# Designing an antibody Fv against a FAD-binding domain-containing protein

The target is a FAD-binding domain-containing protein from the Terrabacteria group, possibly a single domain of it.

Target sequence: MRDVGLKRGRLYELMHGGRGLLLDQTGRLSVAGWADRVDHVVDESRELDVPAVLLRPDGHVAWVGEDQQDLRVLLPKWFGAAVS

Starting binder, with heavy and light chains each numbered sequentially: VH: EVQLVESGAEVKKPGASVKVSCKASGYTFTLAAIHWVRQAPGQRLEWMGWIVMEFGYTKYSQKFQDRVTITRDTSASTAYMELSSLRSEDTAIYYCARRPVFSLDPDFDEDILRSLYWGQGTLVTVSS VL: QSALTQPASVSGSPGQSITISCTGTSSDTGSLDYVSWFQQHPGKAPKLMLYDVNKRPSGVSSRFSGSKSGNTASLTISGLQAEDEADYYCSSKRGWKDLVFGGGTKLTVL

In silico complex, binder last:
């Protein structure tokens, strides 16, 4: 994924080793059950025309969308089973 | 220079489908989104949907979501809009319009990155 | 409610200035930071006149200017000329959100 500017800084400055990141421009998504492995950043970018992007720890795009159920179906594929 | 060239006019019967192409040049194709907008004779501009080239992400207006499909061919720098189950009310000029993806990279041309550029339009006539 | 409201028509005489308004809902106020204006002559594709409220692409006359206040954006055409007679549309695109058009304004030059 290319780097993009956010209100709080550049996207790759928010990536942490070994963790995924959900960049959520909608403010309506949740990573509950995967918060130990996936950071949830709610912010907006003029440079990114999609509602949300899920990034793998290596920066590759795992998912693009805005539907919570679609995200919930996809999260186990990249990050394993949910935890409580 | 940025150019969007649409396919030629089409005459269709009710119930058929039409697929309009939009060939882009003068910019990096994957750095933009393509919107499809139609205009019936004497009517307002009507947004149909878009495709974000970088991800292949599509979104359709609620009015058209059951009948419209927007696709791309990156190797041909071309976007497509297909409208199925045509009715006489679908007689309109169909435009593609490019909105570039903005970047903080100082090498990007800001005028090109912030503008919406239109194709010449494709007249689709639906008649018995 | 992502509609943008424009007057149906405006008119002016050659040499005058006219203003066309584009009003969003109060919930869409931030969307007006990204307003563009398009000129459309009969039988032609829309042409970009302004973007980001008040920025002009290369080749657009400085007679075209834009402003924003609250939830209303405005296009002002100074030194009105016969060739300015056209339909004018505002639009807004805020990042991931849908593209929205105003209903259009017919400008008549008398």

Every structure and outcome here is a computed prediction, with no experiment to confirm it.

## 1. Light position 34

Could Y to E at light position 34 boost the binder's affinity for the target?

Result: Yes, it is predicted to boost binding. Light Y34, in CDR-L1, rests against target R46, while the glutamate holds no steady contact. The pose shifts, and light K97 gains a salt bridge to target D49. An acid may suit the surroundings of an arginine, but no direct pairing explains the gain. This mutant becomes the baseline.

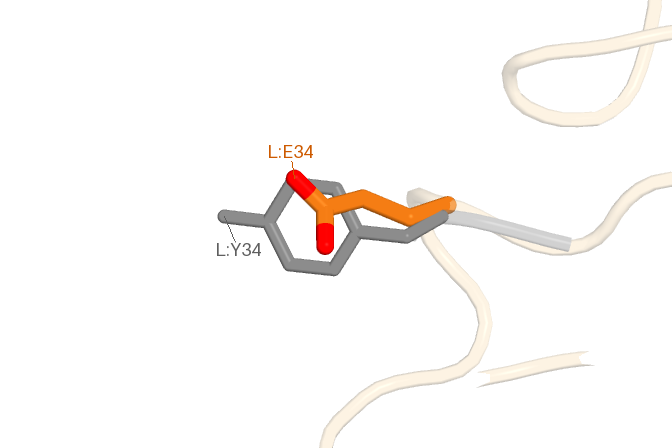
Light Y to E at position 34, with the old side chain gray and the new one orange; target residues, blue in close-ups, are too distant to appear. Throughout, dashed lines are the polar contacts of just the one model drawn; the description keeps to bonds found in a majority of the models.

## 2. Heavy position 99

Is R to K at heavy position 99 positive, negative or null for affinity?

Result: Negative, by prediction. Heavy R99, in CDR-H3, forms a salt bridge with target D49, and lysine loses it despite keeping the charge. Arginine's longer reach and broader charged tip probably matter in this pose. The baseline stays.

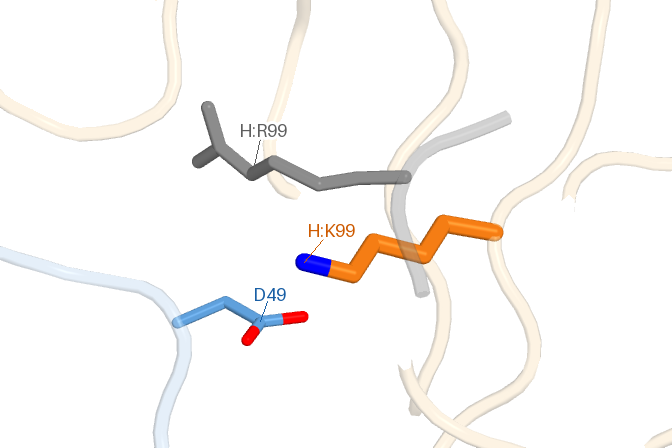
Heavy R to K at position 99, with target D49.

## 3. Heavy positions 54, 55 and 102

Do heavy E to D at position 54, F to D at 55 and F to H at 102 together favour or disfavour binding?

Result: They strongly disfavour predicted binding. In the baseline, heavy E54 pairs with target R2, heavy F55 covers target L48, V50 and V64, and heavy F102 lies against target R46 and E47. The mutant cannot be placed reliably on the target and is dropped. Putting a charge on a hydrophobic patch is a plausible cause, though the three replacements cannot be separated.

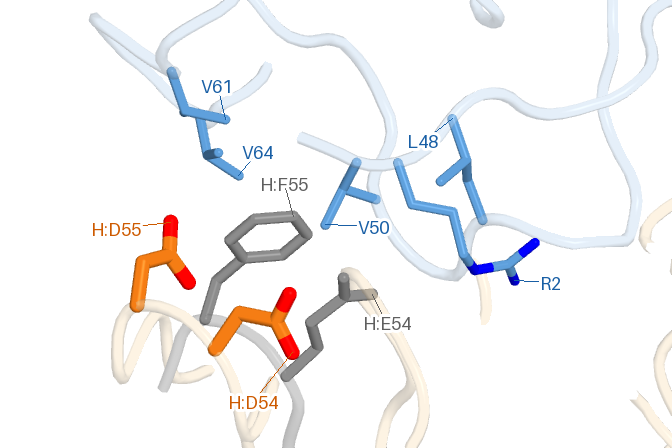
Heavy F to D at position 55 and E to D at 54, with target R2, L48, V50, V61 and V64.

## 4. Heavy position 57

Could Y to S at heavy position 57 strengthen binding?

Result: No, it is expected to weaken binding greatly. Heavy Y57, in CDR-H2, spreads its ring over target P51, V64 and G65. Serine offers only a hydrogen bond to the backbone of target V64. The pose shifts, and neighbouring heavy V52, E54 and F55 also lose contacts, suggesting that the ring helps seat the whole loop. Tyrosine stays.

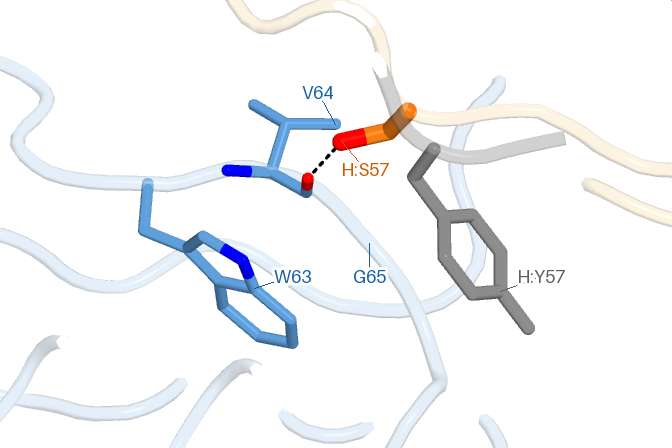
Heavy Y to S at position 57, with target W63, V64 and G65.

## 5. Heavy position 103

How does S to A at heavy position 103 rate for affinity: positive, negative or null?

Result: Strongly negative, in the prediction. Heavy S103 has no steady target contact, and alanine only grazes target R46. Heavy F102 leaves that arginine for target R2. These contacts do not explain so large a loss; perhaps the serine hydroxyl helps shape CDR-H3. The baseline is unchanged.

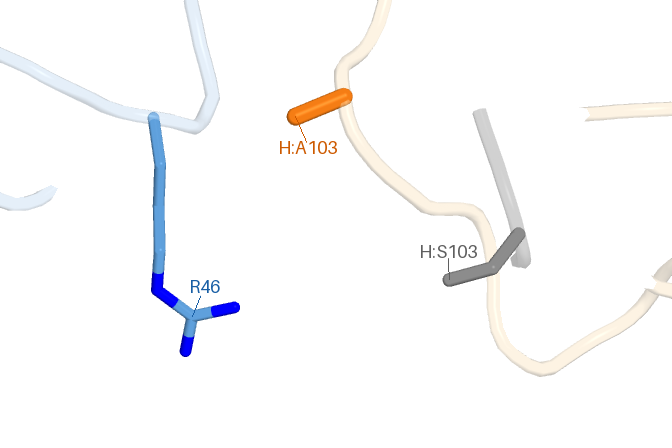
Heavy S to A at position 103, with target R46.

## 6. Heavy position 31 and light position 95

Is binding favoured or disfavoured by heavy L to F at position 31 with light G to L at 95?

Result: Neither, as modelled. Neither original residue holds a steady contact, whereas heavy F31 reaches target R2 and light L95 meets target E44 and R46. However, the pose shifts and the salt bridge from light K97 to target D49 disappears. Gains and losses may cancel, and the pair is not kept.

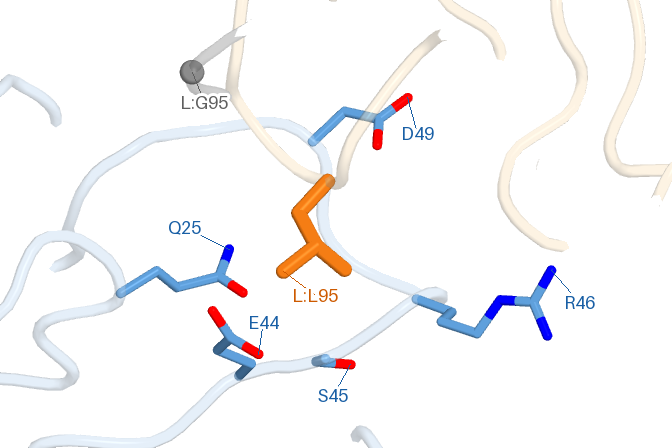
Light G to L at position 95, with target Q25, E44, S45, R46 and D49.

## 7. Heavy positions 99 and 104

Could heavy R to K at position 99 with L to Q at 104 boost affinity?

Result: No, predicted binding falls sharply. Lysine again loses the salt bridge to target D49. Heavy L104 has no steady contact, and glutamine merely brushes target E47, while heavy F102 loses target R46. The fall exceeds that with lysine alone, so glutamine seems to add a cost in this setting. Neither replacement is kept.

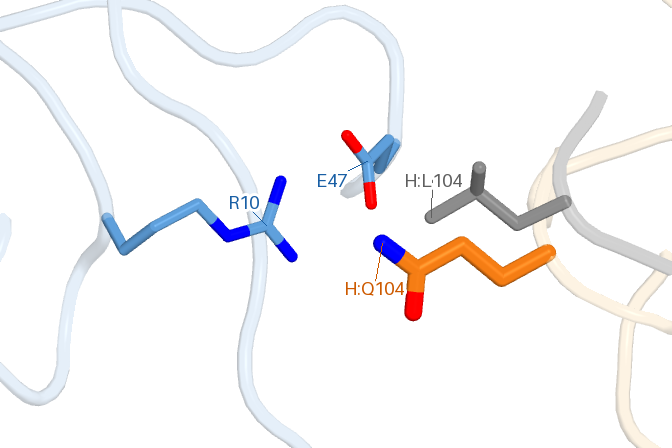
Heavy L to Q at position 104, with target R10 and E47.

## 8. Heavy positions 57 and 99

Are heavy Y to W at position 57 and R to E at 99 jointly positive, negative or null for affinity?

Result: Strongly negative, by computation. Tryptophan covers target P51, V64 and G65 just as tyrosine does, but glutamate forfeits the salt bridge to target D49, and the pose shifts. Reversing the charge near that aspartate is the likelier culprit, although the larger ring may contribute. The baseline holds.

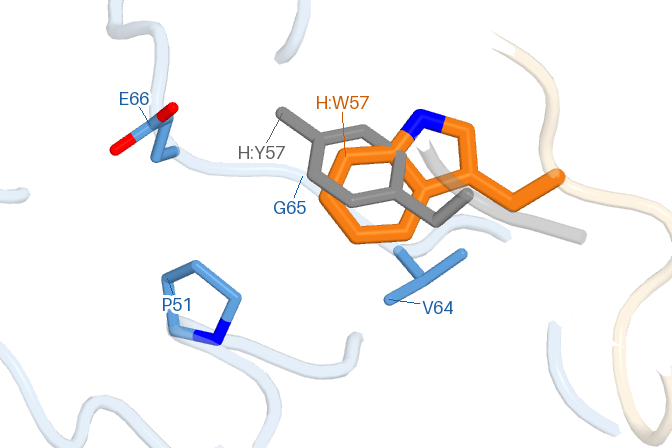
Heavy Y to W at position 57, with target P51, V64, G65 and E66.

## 9. Heavy position 50 and light position 54

Do heavy W to Y at position 50 and light N to T at 54 favour or disfavour binding?

Result: They favour predicted binding. Heavy W50 skims target P51 and E66, and tyrosine skims only E66. Light position 54 has no steady contact with either side chain. Heavy Y57 gains a hydrogen bond to target E66, while heavy K59 stops packing against it. A smaller ring at 50 may let CDR-H2 settle, but neither replacement is tested alone. Both enter the baseline.

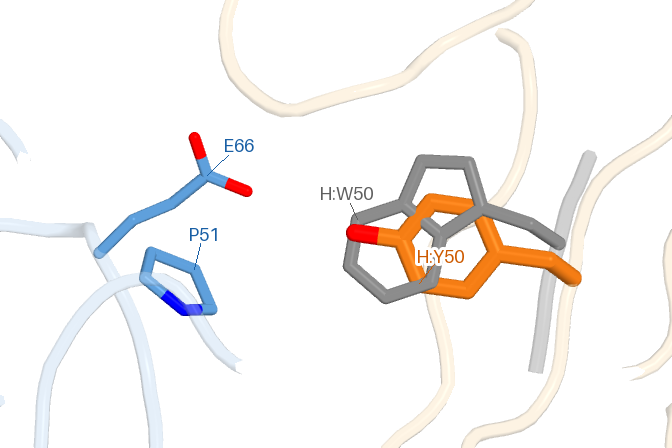
Heavy W to Y at position 50, with target P51 and E66.

## 10. Heavy position 32

Could A to S at heavy position 32 improve binding?

Result: No, binding is expected to stay level. Neither side chain at this CDR-H1 position engages the target steadily, so the added hydroxyl apparently has little to offer. Alanine remains.

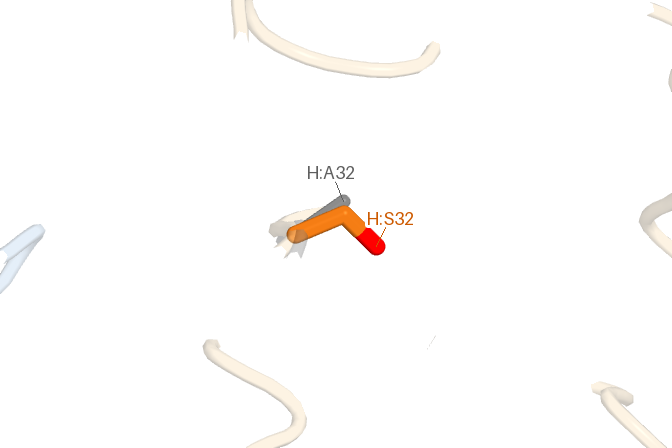
Heavy A to S at position 32, with no target residue near enough to show.

## 11. Heavy positions 55, 57 and 102

Would you rate heavy F to L at position 55, Y to F at 57 and F to W at 102 as positive, negative or null for affinity?

Result: Null, by prediction. Heavy L55 keeps target V50 and V64 but loses L48, which heavy L31 picks up. Heavy F57 still covers target P51 and V64 but lacks the hydroxyl that bonds to target E66. The ring at heavy 102 moves from target R46 to E47. Retaining hydrophobic character probably explains the tolerance. The baseline stays.

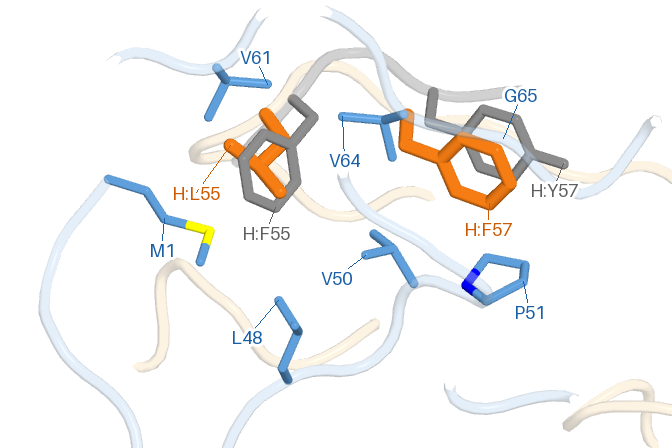
Heavy Y to F at position 57 and F to L at 55, with target M1, L48, V50, P51, V61, V64 and G65.

## 12. Heavy position 104 and light positions 95 and 96

Does combining heavy L to P at position 104, light G to R at 95 and light W to Q at 96 favour or disfavour binding?

Result: It favours binding, as computed. Heavy 104 has no steady contact before or after. In CDR-L3, arginine brings slight contact with target Q25 and E44 where glycine has none. Light W96 lies against target Q25, V50 and P51, whereas glutamine only skirts target T26, R28, P51 and E66.

The pose shifts: heavy Y50 bonds to the backbone of target D49 and heavy Y57 reaches target V50, though light K97 loses its salt bridge. Removing the bulky ring may allow a better fit, and proline may stiffen CDR-H3, but the credit cannot be divided. All three join the baseline.

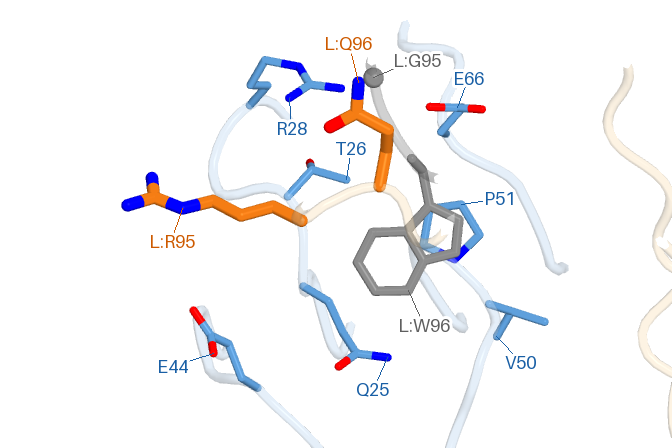
Light W to Q at position 96 and G to R at 95, with target Q25, T26, R28, E44, V50, P51 and E66.

## 13. Heavy position 54 and light position 34

Could E to D at both heavy position 54 and light position 34 boost affinity?

Result: No, it is predicted to reduce binding. In the current pose, heavy E54 and light E34 pack and form salt bridges with target R2 and R46, respectively. Heavy D54 keeps its bridge but loses the packing, and light D34 hardly reaches its arginine. Being one carbon shorter probably costs contact at one or both sites. The glutamates stay.

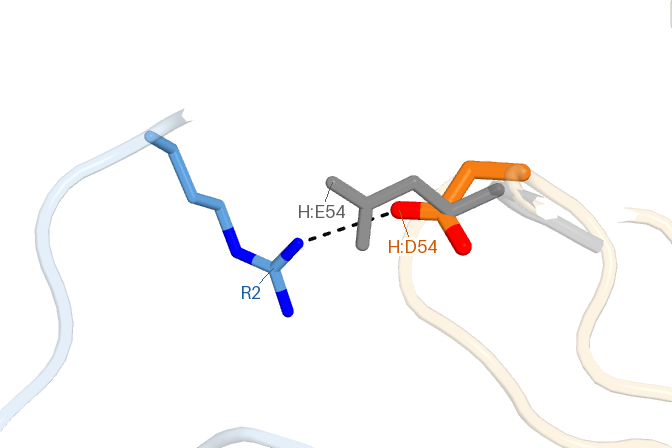
Heavy E to D at position 54, with target R2.

## 14. Heavy positions 99 and 102

Is heavy R to Y at position 99 with F to D at 102 positive, negative or null for affinity?

Result: Null, as modelled. Heavy R99 now only grazes target D49, so tyrosine's lack of steady contact may cost little. Heavy F102 rests on target R2, whereas aspartate turns to target R46 with a salt bridge and a backbone hydrogen bond. Light K97 loses its packing against target Q25. With no net gain, the baseline stands.

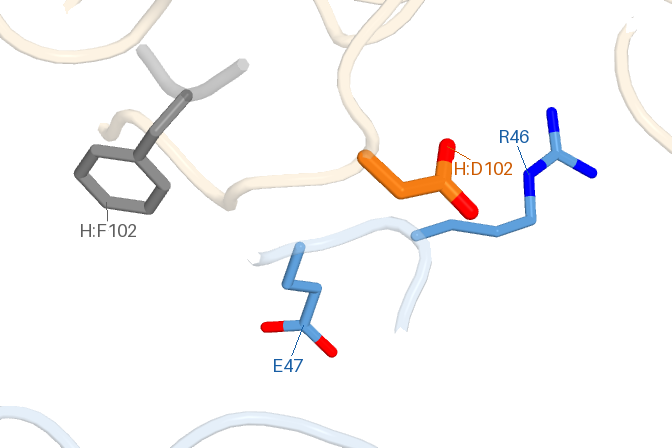
Heavy F to D at position 102, with target R46 and E47.

## 15. Heavy position 55 and light positions 96 and 97

Do heavy F to Y at position 55, light Q to W at 96 and light K to R at 97 favour or disfavour binding?

Result: They strongly disfavour predicted binding. Heavy Y55 keeps target V61 and V64 but loses L48 and V50. In the shifted pose, light W96 covers target Q25, T26, V50 and P51, packing more firmly than glutamine. Light K97 hydrogen bonds to target Q25 and the S45 backbone and lies against D49 and V50; arginine gives all this up and sits near the like-charged target R28. Repulsion and a hydroxyl on the hydrophobic patch may both hurt. The mutant is dropped.

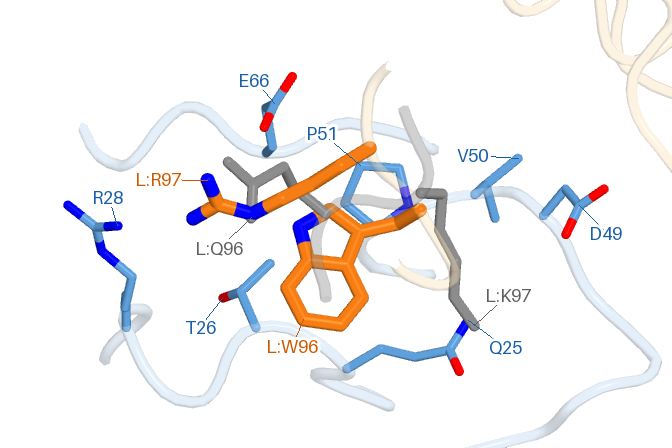
Light Q to W at position 96 and K to R at 97, with target Q25, T26, R28, D49, V50, P51 and E66.

## 16. Heavy positions 55, 59 and 99

Could heavy F to I at position 55, K to R at 59 and R to N at 99 strengthen binding?

Result: No, binding is expected to weaken. Heavy F55 spans target L48, V50, V61 and V64, while isoleucine reaches only V64. Heavy R59 keeps lysine's salt bridge to target E66 but not its packing. Heavy N99 gains a hydrogen bond to target D49, which apparently cannot offset the lost coverage. The baseline is retained.

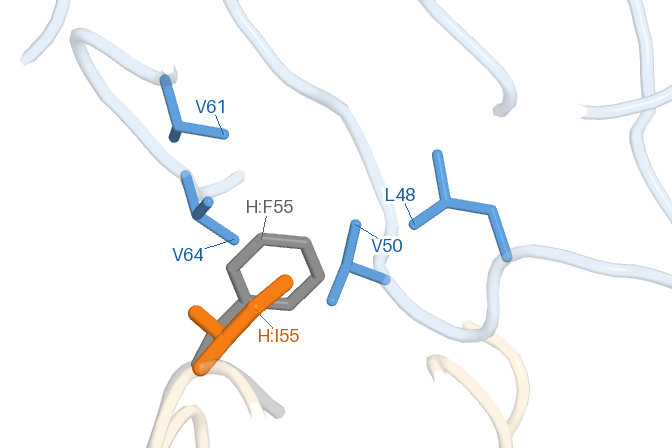
Heavy F to I at position 55, with target L48, V50, V61 and V64.

## What does this target want from a binder?

The best design is mutant 12, predicted to bind far better than the start. It carries heavy Y50 and P104 and light E34, T54, R95 and Q96.

Its sequence: VH: EVQLVESGAEVKKPGASVKVSCKASGYTFTLAAIHWVRQAPGQRLEWMGYIVMEFGYTKYSQKFQDRVTITRDTSASTAYMELSSLRSEDTAIYYCARRPVFSPDPDFDEDILRSLYWGQGTLVTVSS VL: QSALTQPASVSGSPGQSITISCTGTSSDTGSLDEVSWFQQHPGKAPKLMLYDVTKRPSGVSSRFSGSKSGNTASLTISGLQAEDEADYYCSSKRRQKDLVFGGGTKLTVL

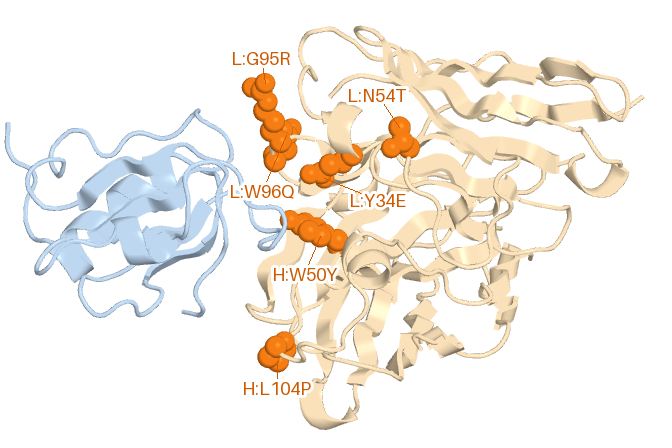
The final complex, with the target pale blue, the binder pale orange and side chains that differ from the start as orange spheres.

The predictions favour a hydrophobic CDR-H2 over target L48, V50, P51, V61 and V64. Heavy V52, F55 and Y57 supply it, with heavy Y50 bonding to the target D49 backbone. Leucine at 55 and phenylalanine at 57 are tolerated in one combination.

Around this patch they favour long, complementary charged side chains: heavy E54 for target R2, light E34 alongside light D52 for target R46, heavy K59 for target E66, and light K93 for target D49. Light K97 adds hydrogen bonds to target Q25 and the S45 backbone. In CDR-H3, heavy V101 and F102 add packing, though 102 can accept other chemistry.

The predictions argue against serine at heavy 57, alanine at heavy 103, and lysine at heavy 99 while arginine there bridges to target D49. On evidence from combined replacements only, they also discourage aspartate, tyrosine or isoleucine at heavy 55, glutamate at heavy 99, shortening both arginine-facing glutamates, and pairing light W96 with R97.